# Fitting a nanobody to a Campylobacter concisus periplasmic protein

The starting design was a 122-residue nanobody lying across several strands of its target, a periplasmic protein from Campylobacter concisus (possibly a single domain of it).

Target sequence: MNKIRFLVMLLFIVCSTYAKDINLTGFYKNEPCNISIEITKNTNKAKYFYKIVDNNQTKSQGYISSIKSNGEGEFYIKFKKIDGMYENGSIVIQNYGNSMNEYNHFEDCDSKYLKFDK

Starting nanobody: QVQLQESGGGLVQAGGSLRLSCAVSGSVFLIVNAGWYRQAPGKQREFVASIDMFRSTNYRDSVKGRFTISRDNAKNTVYLQMNSLKPEDTAVYYCNAYVMPRGRTTADDPYWGQGTQVTVSS

Here is the predicted structure of the unmutated complex.
Amino acid sequence: MNKIRFLVMLLFIVCSTYAKDINLTGFYKNEPCNISIEITKNTNKAKYFYKIVDNNQTKSQGYISSIKSNGEGEFYIKFKKIDGMYENGSIVIQNYGNSMNEYNHFEDCDSKYLKFDK
Amino acid sequence: QVQLQESGGGLVQAGGSLRLSCAVSGSVFLIVNAGWYRQAPGKQREFVASIDMFRSTNYRDSVKGRFTISRDNAKNTVYLQMNSLKPEDTAVYYCNAYVMPRGRTTADDPYWGQGTQVTVSS
Repeated sequence: MNKIRFLVMLLFIVCSTYAKDINLTGFYKNEPCNISIEITKNTNKAKYFYKIVDNNQTKSQGYISSIKSNGEGEFYIKFKKIDGMYENGSIVIQNYGNSMNEYNHFEDCDSKYLKFDK
Repeated sequence: QVQLQESGGGLVQAGGSLRLSCAVSGSVFLIVNAGWYRQAPGKQREFVASIDMFRSTNYRDSVKGRFTISRDNAKNTVYLQMNSLKPEDTAVYYCNAYVMPRGRTTADDPYWGQGTQVTVSS
């Protein structure tokens, strides 16, 4: 007597979710503080290169070493020592810390949180 | 335009639990940092818990392991789950947040809620 196991693996991962195929390339600007972030993608498609310019002087540049998704269209991005949150086409950065974790990324900018728009 | 409203306070016996909510209304792009503070009569307002836009959390030592802060960005709401409540947790609890409104490129000033009373009876 052969028992037929009816295992229906409904393997319909119909999903090209936009979160999986995010494209960070672009030019992002915070106008009030005159700060920009340019993100380009190198030819191997594995890495993004970034350049942060603060009042017409290069502040930081290099490869983006970490991009982490929280599964809701938000991406945590490390620009070396500067952390950013990508959300809905913009990047948000905390500019300065507090008394328990002091830092100041853009010292001529008085704002604590900066949004960079394309 | 941005407003914070706490809810979920009340009277509870020691050892009980409460869940506070902080609803952020208005034209919100992102809650960038949020936290809970509390003030008992005759005492200074004190930090309880915080959560940033990366979901990194921090707690006052006396509540660590009993309280859990969380956020639901789709609902623009921050929560404080309070377990194993003690009489010394009795206070008015305030929500505080830096909020990036839509159409703005900076968030410089925090917003505060009006507070919700938590009373823990022995």

Numbering is sequential along each chain and follows no antibody scheme. In CDR1, Phe29 lay against target Glu87, Asn88, Ser90 and Lys115, while Val32 and Asn33 met target Tyr113. In CDR2, Met53 and Phe54 covered the surface around target Met85. CDR3 ran alongside target residues 111 to 115, making backbone hydrogen bonds through Thr105 and Ala107.

All structures and binding changes here came from a computational model judging predicted interfaces; none was measured. Every swap was made in the nanobody, on the running best.

## Round 1

F29W/V32L/M53F was predicted to bind better and became the running best. Trp29 gave up target Asn88 and reached Val92, while Leu32 stayed on target Tyr113. Phe53 kept target Met85 and Val92 and exchanged Ile93 for Gln94 and Tyr113. Larger hydrophobic side chains probably covered this patch more fully, though no single swap could be credited.

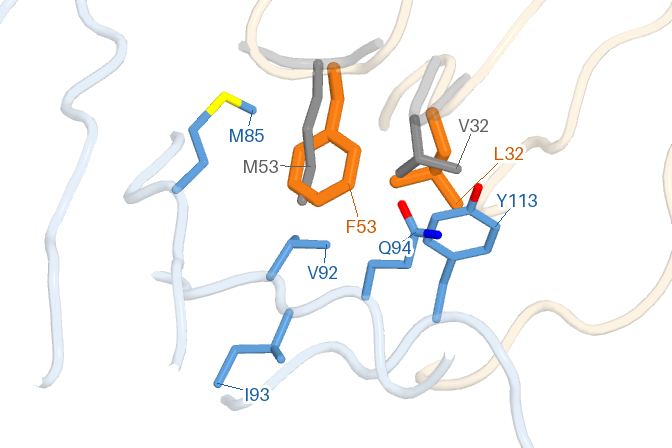
M53F and V32L near target Met85, Val92, Gln94 and Tyr113, with old side chains gray, new ones orange and target residues blue. Throughout, dashed lines are the polar contacts of just the one model drawn; some don't hold up in repeat predictions, and the text doesn't count them.

## Round 2

With R104F, predicted affinity fell sharply, and the model could no longer place the nanobody reliably. Arg104 in CDR3 had only grazed target Lys115, so the contacts did not explain the loss.

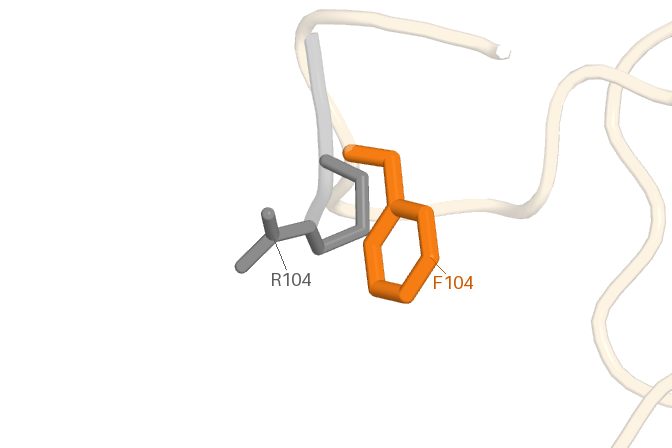
R104F, with no target residue near enough to be drawn.

## Round 3

W29S/F54Y/T106K was predicted to be very damaging and left the binding mode uncertain. Trp29 had covered target Glu87, Ser90, Val92 and Lys115, which a serine could hardly span. The other swaps added a hydroxyl near target Asp83 and a charge where Thr106 had met target Pro32 and Ser111. Any of them could have been responsible.

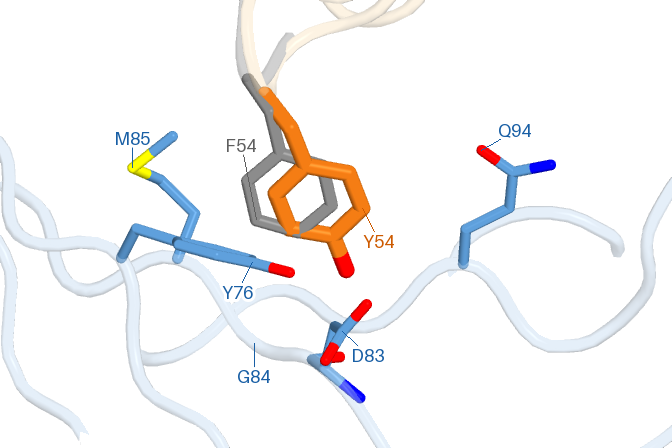
F54Y near target Tyr76, Asp83, Gly84 and Met85.

## Round 4

The modelled interface improved with T105S, which was carried forward. Ser105 kept the backbone hydrogen bonds to target Asn30 and Lys115 and now also packed against Lys115. Removing threonine's branching methyl may have let CDR3 settle closer to that strand.

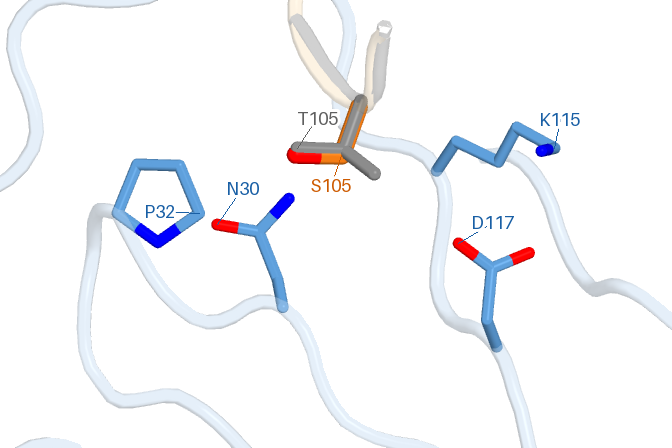
T105S beside target Asn30, Pro32, Lys115 and Asp117.

## Round 5

D108E left predicted affinity about level and was not kept. Like the aspartate, Glu108 packed against target Ser111 and hydrogen-bonded to it. Its bond to the backbone of target Lys112 disappeared, but binder Ala107 picked one up, perhaps an even trade.

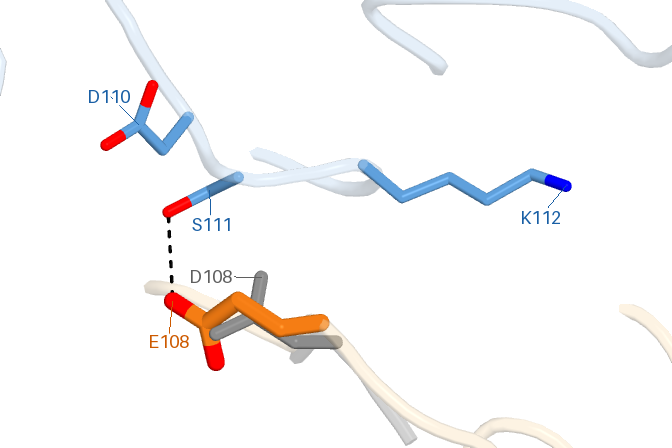
D108E beside target Asp110, Ser111 and Lys112.

## Round 6

N33E/A107V/D108E was predicted to be advantageous and became the running best. Glu33 lost the hydrogen bond to target Gln94, kept its hold on Tyr113 and formed a salt bridge with Lys112. Val107 paired its backbone with both target Lys112 and Tyr113, and Glu108 stayed on Ser111. Elsewhere, binder Arg71 gained a salt bridge to target Glu74, while Arg55 lost one to target Glu72.

Since D108E alone had been neutral, the gain probably involved the other swaps. An acid reaching the target's lysine was a plausible cause, as was valine's preference for an extended backbone.

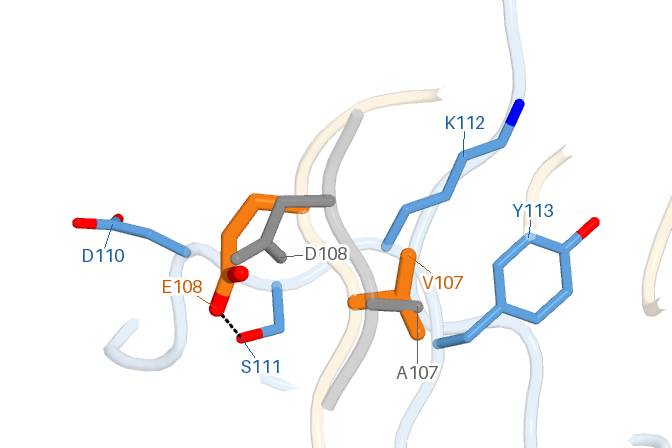
D108E and A107V along target Asp110, Ser111, Lys112 and Tyr113.

## Round 7

F54W/S105W/V107F was predicted to bind far worse. The nanobody took a different pose: Trp105 abandoned target Asn30 and Lys115 for Met85 and Val92, Phe107 lost the backbone bond to target Lys112, and Trp54 spread to target Ser66 and Lys78. The combined bulk seemed incompatible with the original CDR3 pairing.

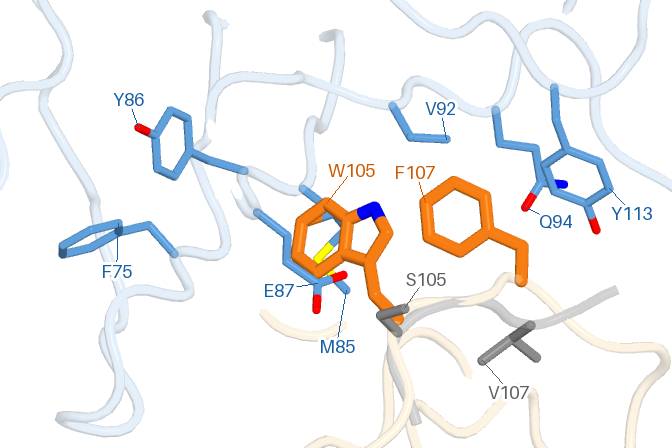
S105W and V107F near target Met85, Val92 and Tyr113, with the earlier binder superposed on the new pose.

## Round 8

Under R55G/S105Y/V107I, the modelled interface deteriorated badly. Ile107 and Tyr105 preserved the backbone bonds, and the tyrosine even added contacts with target Pro32 and Asp117. However, target Glu74 lost its salt bridges to both Arg55 and Arg71 of the binder. That lost charge pairing was a reasonable suspect, though the swaps were not separated.

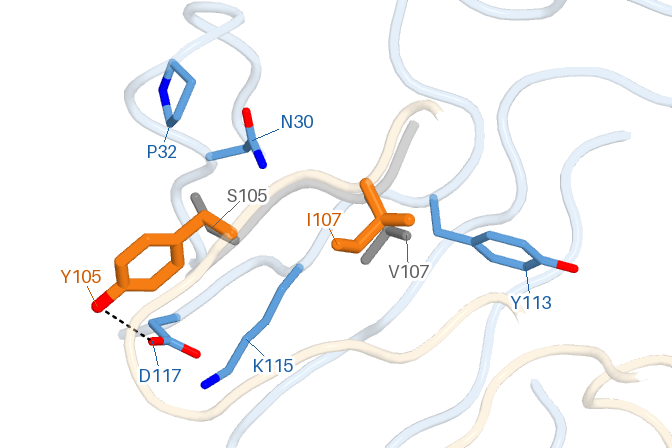
S105Y and V107I near target Asn30, Pro32, Tyr113, Lys115 and Asp117.

## Round 9

Predicted affinity dropped steeply with L32A. Ala32 still touched target Tyr113, but binder Phe53 lost target Gln94 and Tyr113, and binder Leu30 lost target Glu87. The leucine apparently supported its neighbours as well as making its own contact.

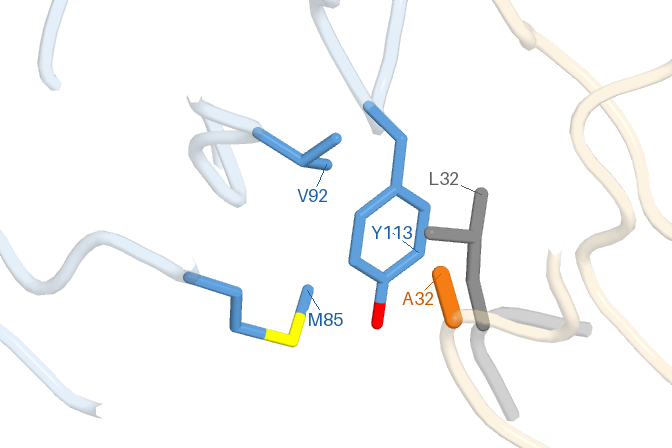
L32A near target Met85, Val92 and Tyr113.

## Round 10

L32E was predicted to be severely damaging, and no dependable pose emerged. Leucine had rested on target Tyr113, near Val92. Burying a carboxylate in that greasy spot would be expected to cost a great deal.

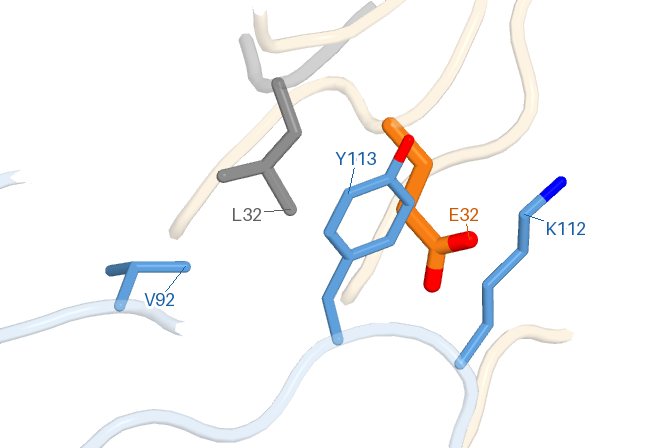
L32E near target Val92, Lys112 and Tyr113.

## Round 11

S105E was predicted to be tolerated, without displacing the running best. The backbone bonds to target Asn30 and Lys115 survived. Glu105 added a hydrogen bond to the backbone of target Glu31 and packed against Pro32, but the nearby negative charge of target Asp117 may have cancelled those gains.

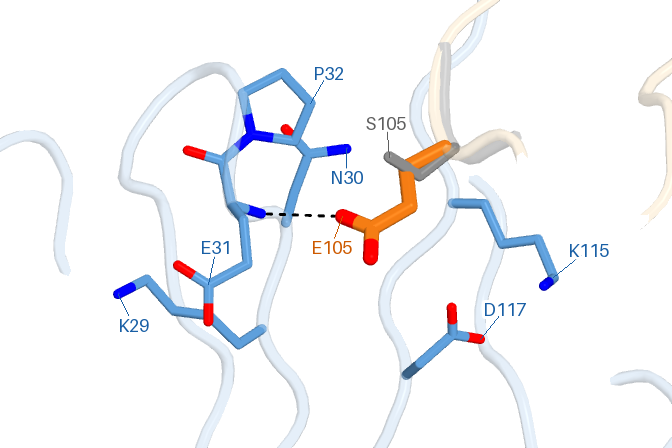
S105E among target Asn30, Glu31, Pro32, Lys115 and Asp117.

## Round 12

L32V/E33D/E108D was predicted to bind much worse. The shorter side chains still met the target, Val32 and Asp33 at Tyr113 and Asp108 at Ser111. Asp33 kept the charge but made no salt bridge to target Lys112, suggesting that length mattered, and binder Arg71 lost target Glu74. As the two acids had been interchangeable at 108, suspicion fell on the CDR1 swaps.

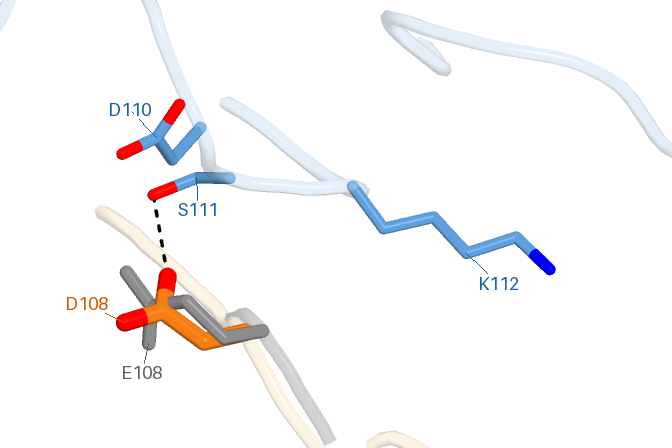
E108D beside target Asp110, Ser111 and Lys112.

## Round 13

The modelled interface deteriorated greatly with L32A/E33N/E108D. Ala32 and Asn33 still touched target Tyr113, but position 33 lost its hydrogen bond there and its salt bridge to target Lys112. Asp108 stayed on target Ser111. L32A alone had produced a large predicted loss, so this round said little about the other swaps.

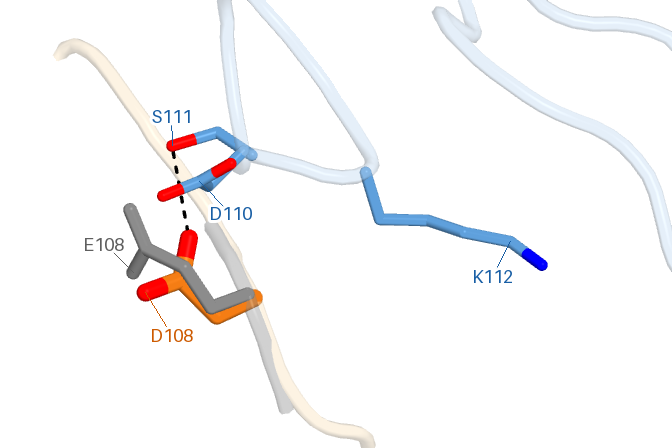
E108D near target Asp110, Ser111 and Lys112.

## Round 14

With L32N, predicted affinity fell a long way. Asn32 remained against target Tyr113, yet binder Phe53 slipped off target Val92 and Gln94, and binder Leu30 off target Glu87. Asparagine branches like leucine but is smaller and polar, so this site seemed to need hydrophobic bulk.

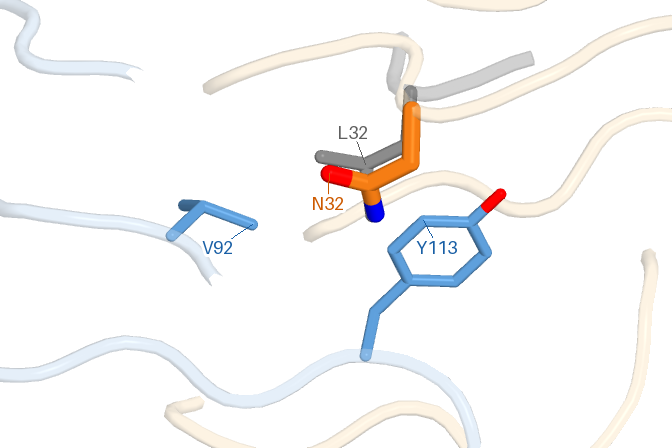
L32N beside target Val92 and Tyr113.

## Round 15

F54N made little difference to predicted binding and was set aside. Asn54 kept target Tyr76 and released Asp83, while binder Phe53 extended to target Asp83 and Gly84, and binder Leu32 reached target Val92. The neighbours may have compensated for the missing ring.

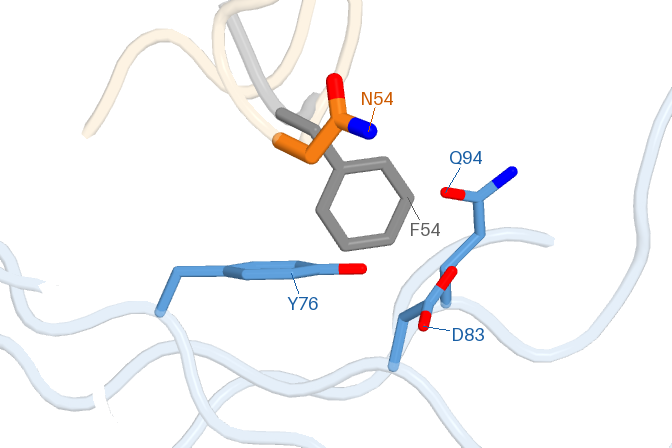
F54N near target Tyr76, Asp83 and Gln94.

## Round 16

The modelled interface held steady with E108V, so the running best stood. Val108 packed against target Ser111 without the glutamate's hydrogen bond, suggesting that neither that bond nor the charge contributed much.

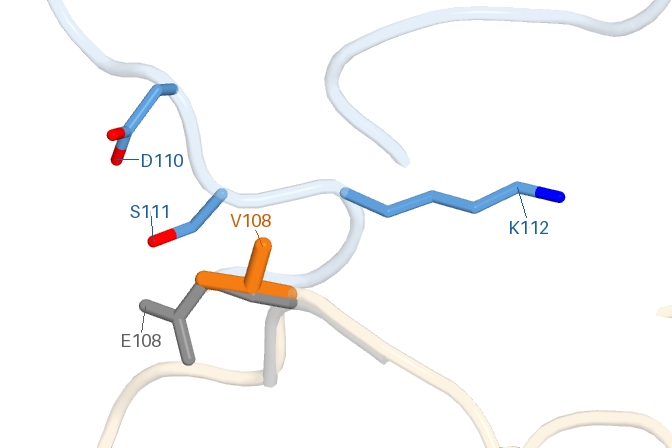
E108V beside target Asp110, Ser111 and Lys112.

## Round 17

L30I/E33I/E108P was predicted to bind far worse, and the pose changed. Ile30 moved from target Met85 and Glu87 to Tyr76, Ile33 left target Lys112 and Tyr113 for the target's Met100 and Asn101, and Pro108 shifted from target Ser111 to Tyr113. Losing the Glu33 salt bridge or stiffening CDR3 with proline could each have contributed.

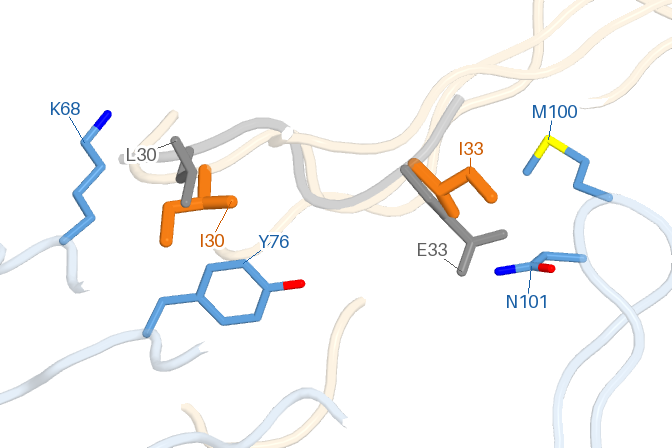
E33I and L30I near target Lys68, Tyr76, Met100 and Asn101, with the earlier binder superposed on the new pose.

## Round 18

L30K/F53S/E108S left predicted affinity essentially unchanged and was not adopted. Ser53 and Ser108 only brushed the target, giving up the packing around its Val92 and Ser111. Lys30 stayed on target Met85 and formed salt bridges with Glu74 and Glu87. The new charge pairs may have offset the lost packing, though none of these swaps was tried alone.

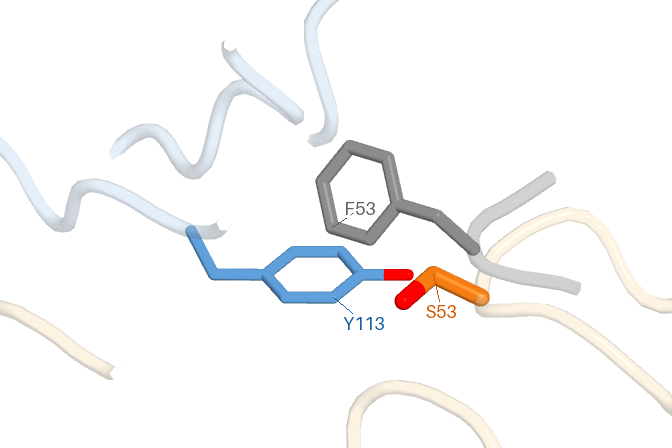
F53S near target Tyr113, with the earlier binder superposed on the new pose.

## The final design

The best design overall came from round 6 and carried F29W/V32L/N33E/M53F/T105S/A107V/D108E. It was predicted to bind far better than the start, with a confidently modelled interface.

Final nanobody: QVQLQESGGGLVQAGGSLRLSCAVSGSVWLILEAGWYRQAPGKQREFVASIDFFRSTNYRDSVKGRFTISRDNAKNTVYLQMNSLKPEDTAVYYCNAYVMPRGRSTVEDPYWGQGTQVTVSS

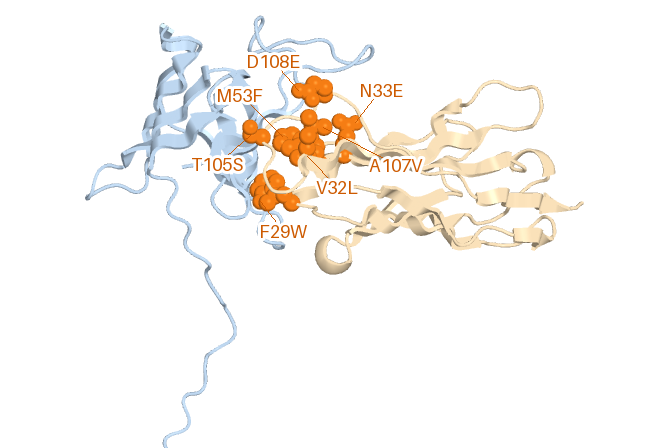
The final complex, with the target pale blue, the binder pale orange and side chains that differ from the start shown as orange spheres.

## What this target wants

The predictions favored hydrophobic cover over target Met85, Val92 and Tyr113. The clearest requirement was at binder position 32, where alanine, asparagine and glutamate each did far worse than leucine. Trp29 and Phe53 completed that cover, although they were never tested singly and Phe53 could be given up in a design carrying Lys30.

Around this patch, the predictions favored complementary charges: Glu33 reaching target Lys112, and Arg55 and Arg71 facing target Glu74. They also favored CDR3 backbone pairing with target Lys112, Tyr113 and Lys115, with valine at 107 and serine or glutamate at 105. Binder positions 54 and 108 were more forgiving, accepting asparagine and valine respectively.

The changes to avoid, on these predictions, were a small or polar residue at 32, phenylalanine in place of Arg104 and, less certainly, shortening or neutralizing Glu33, removing Arg55, or crowding 105 and 107 with large rings.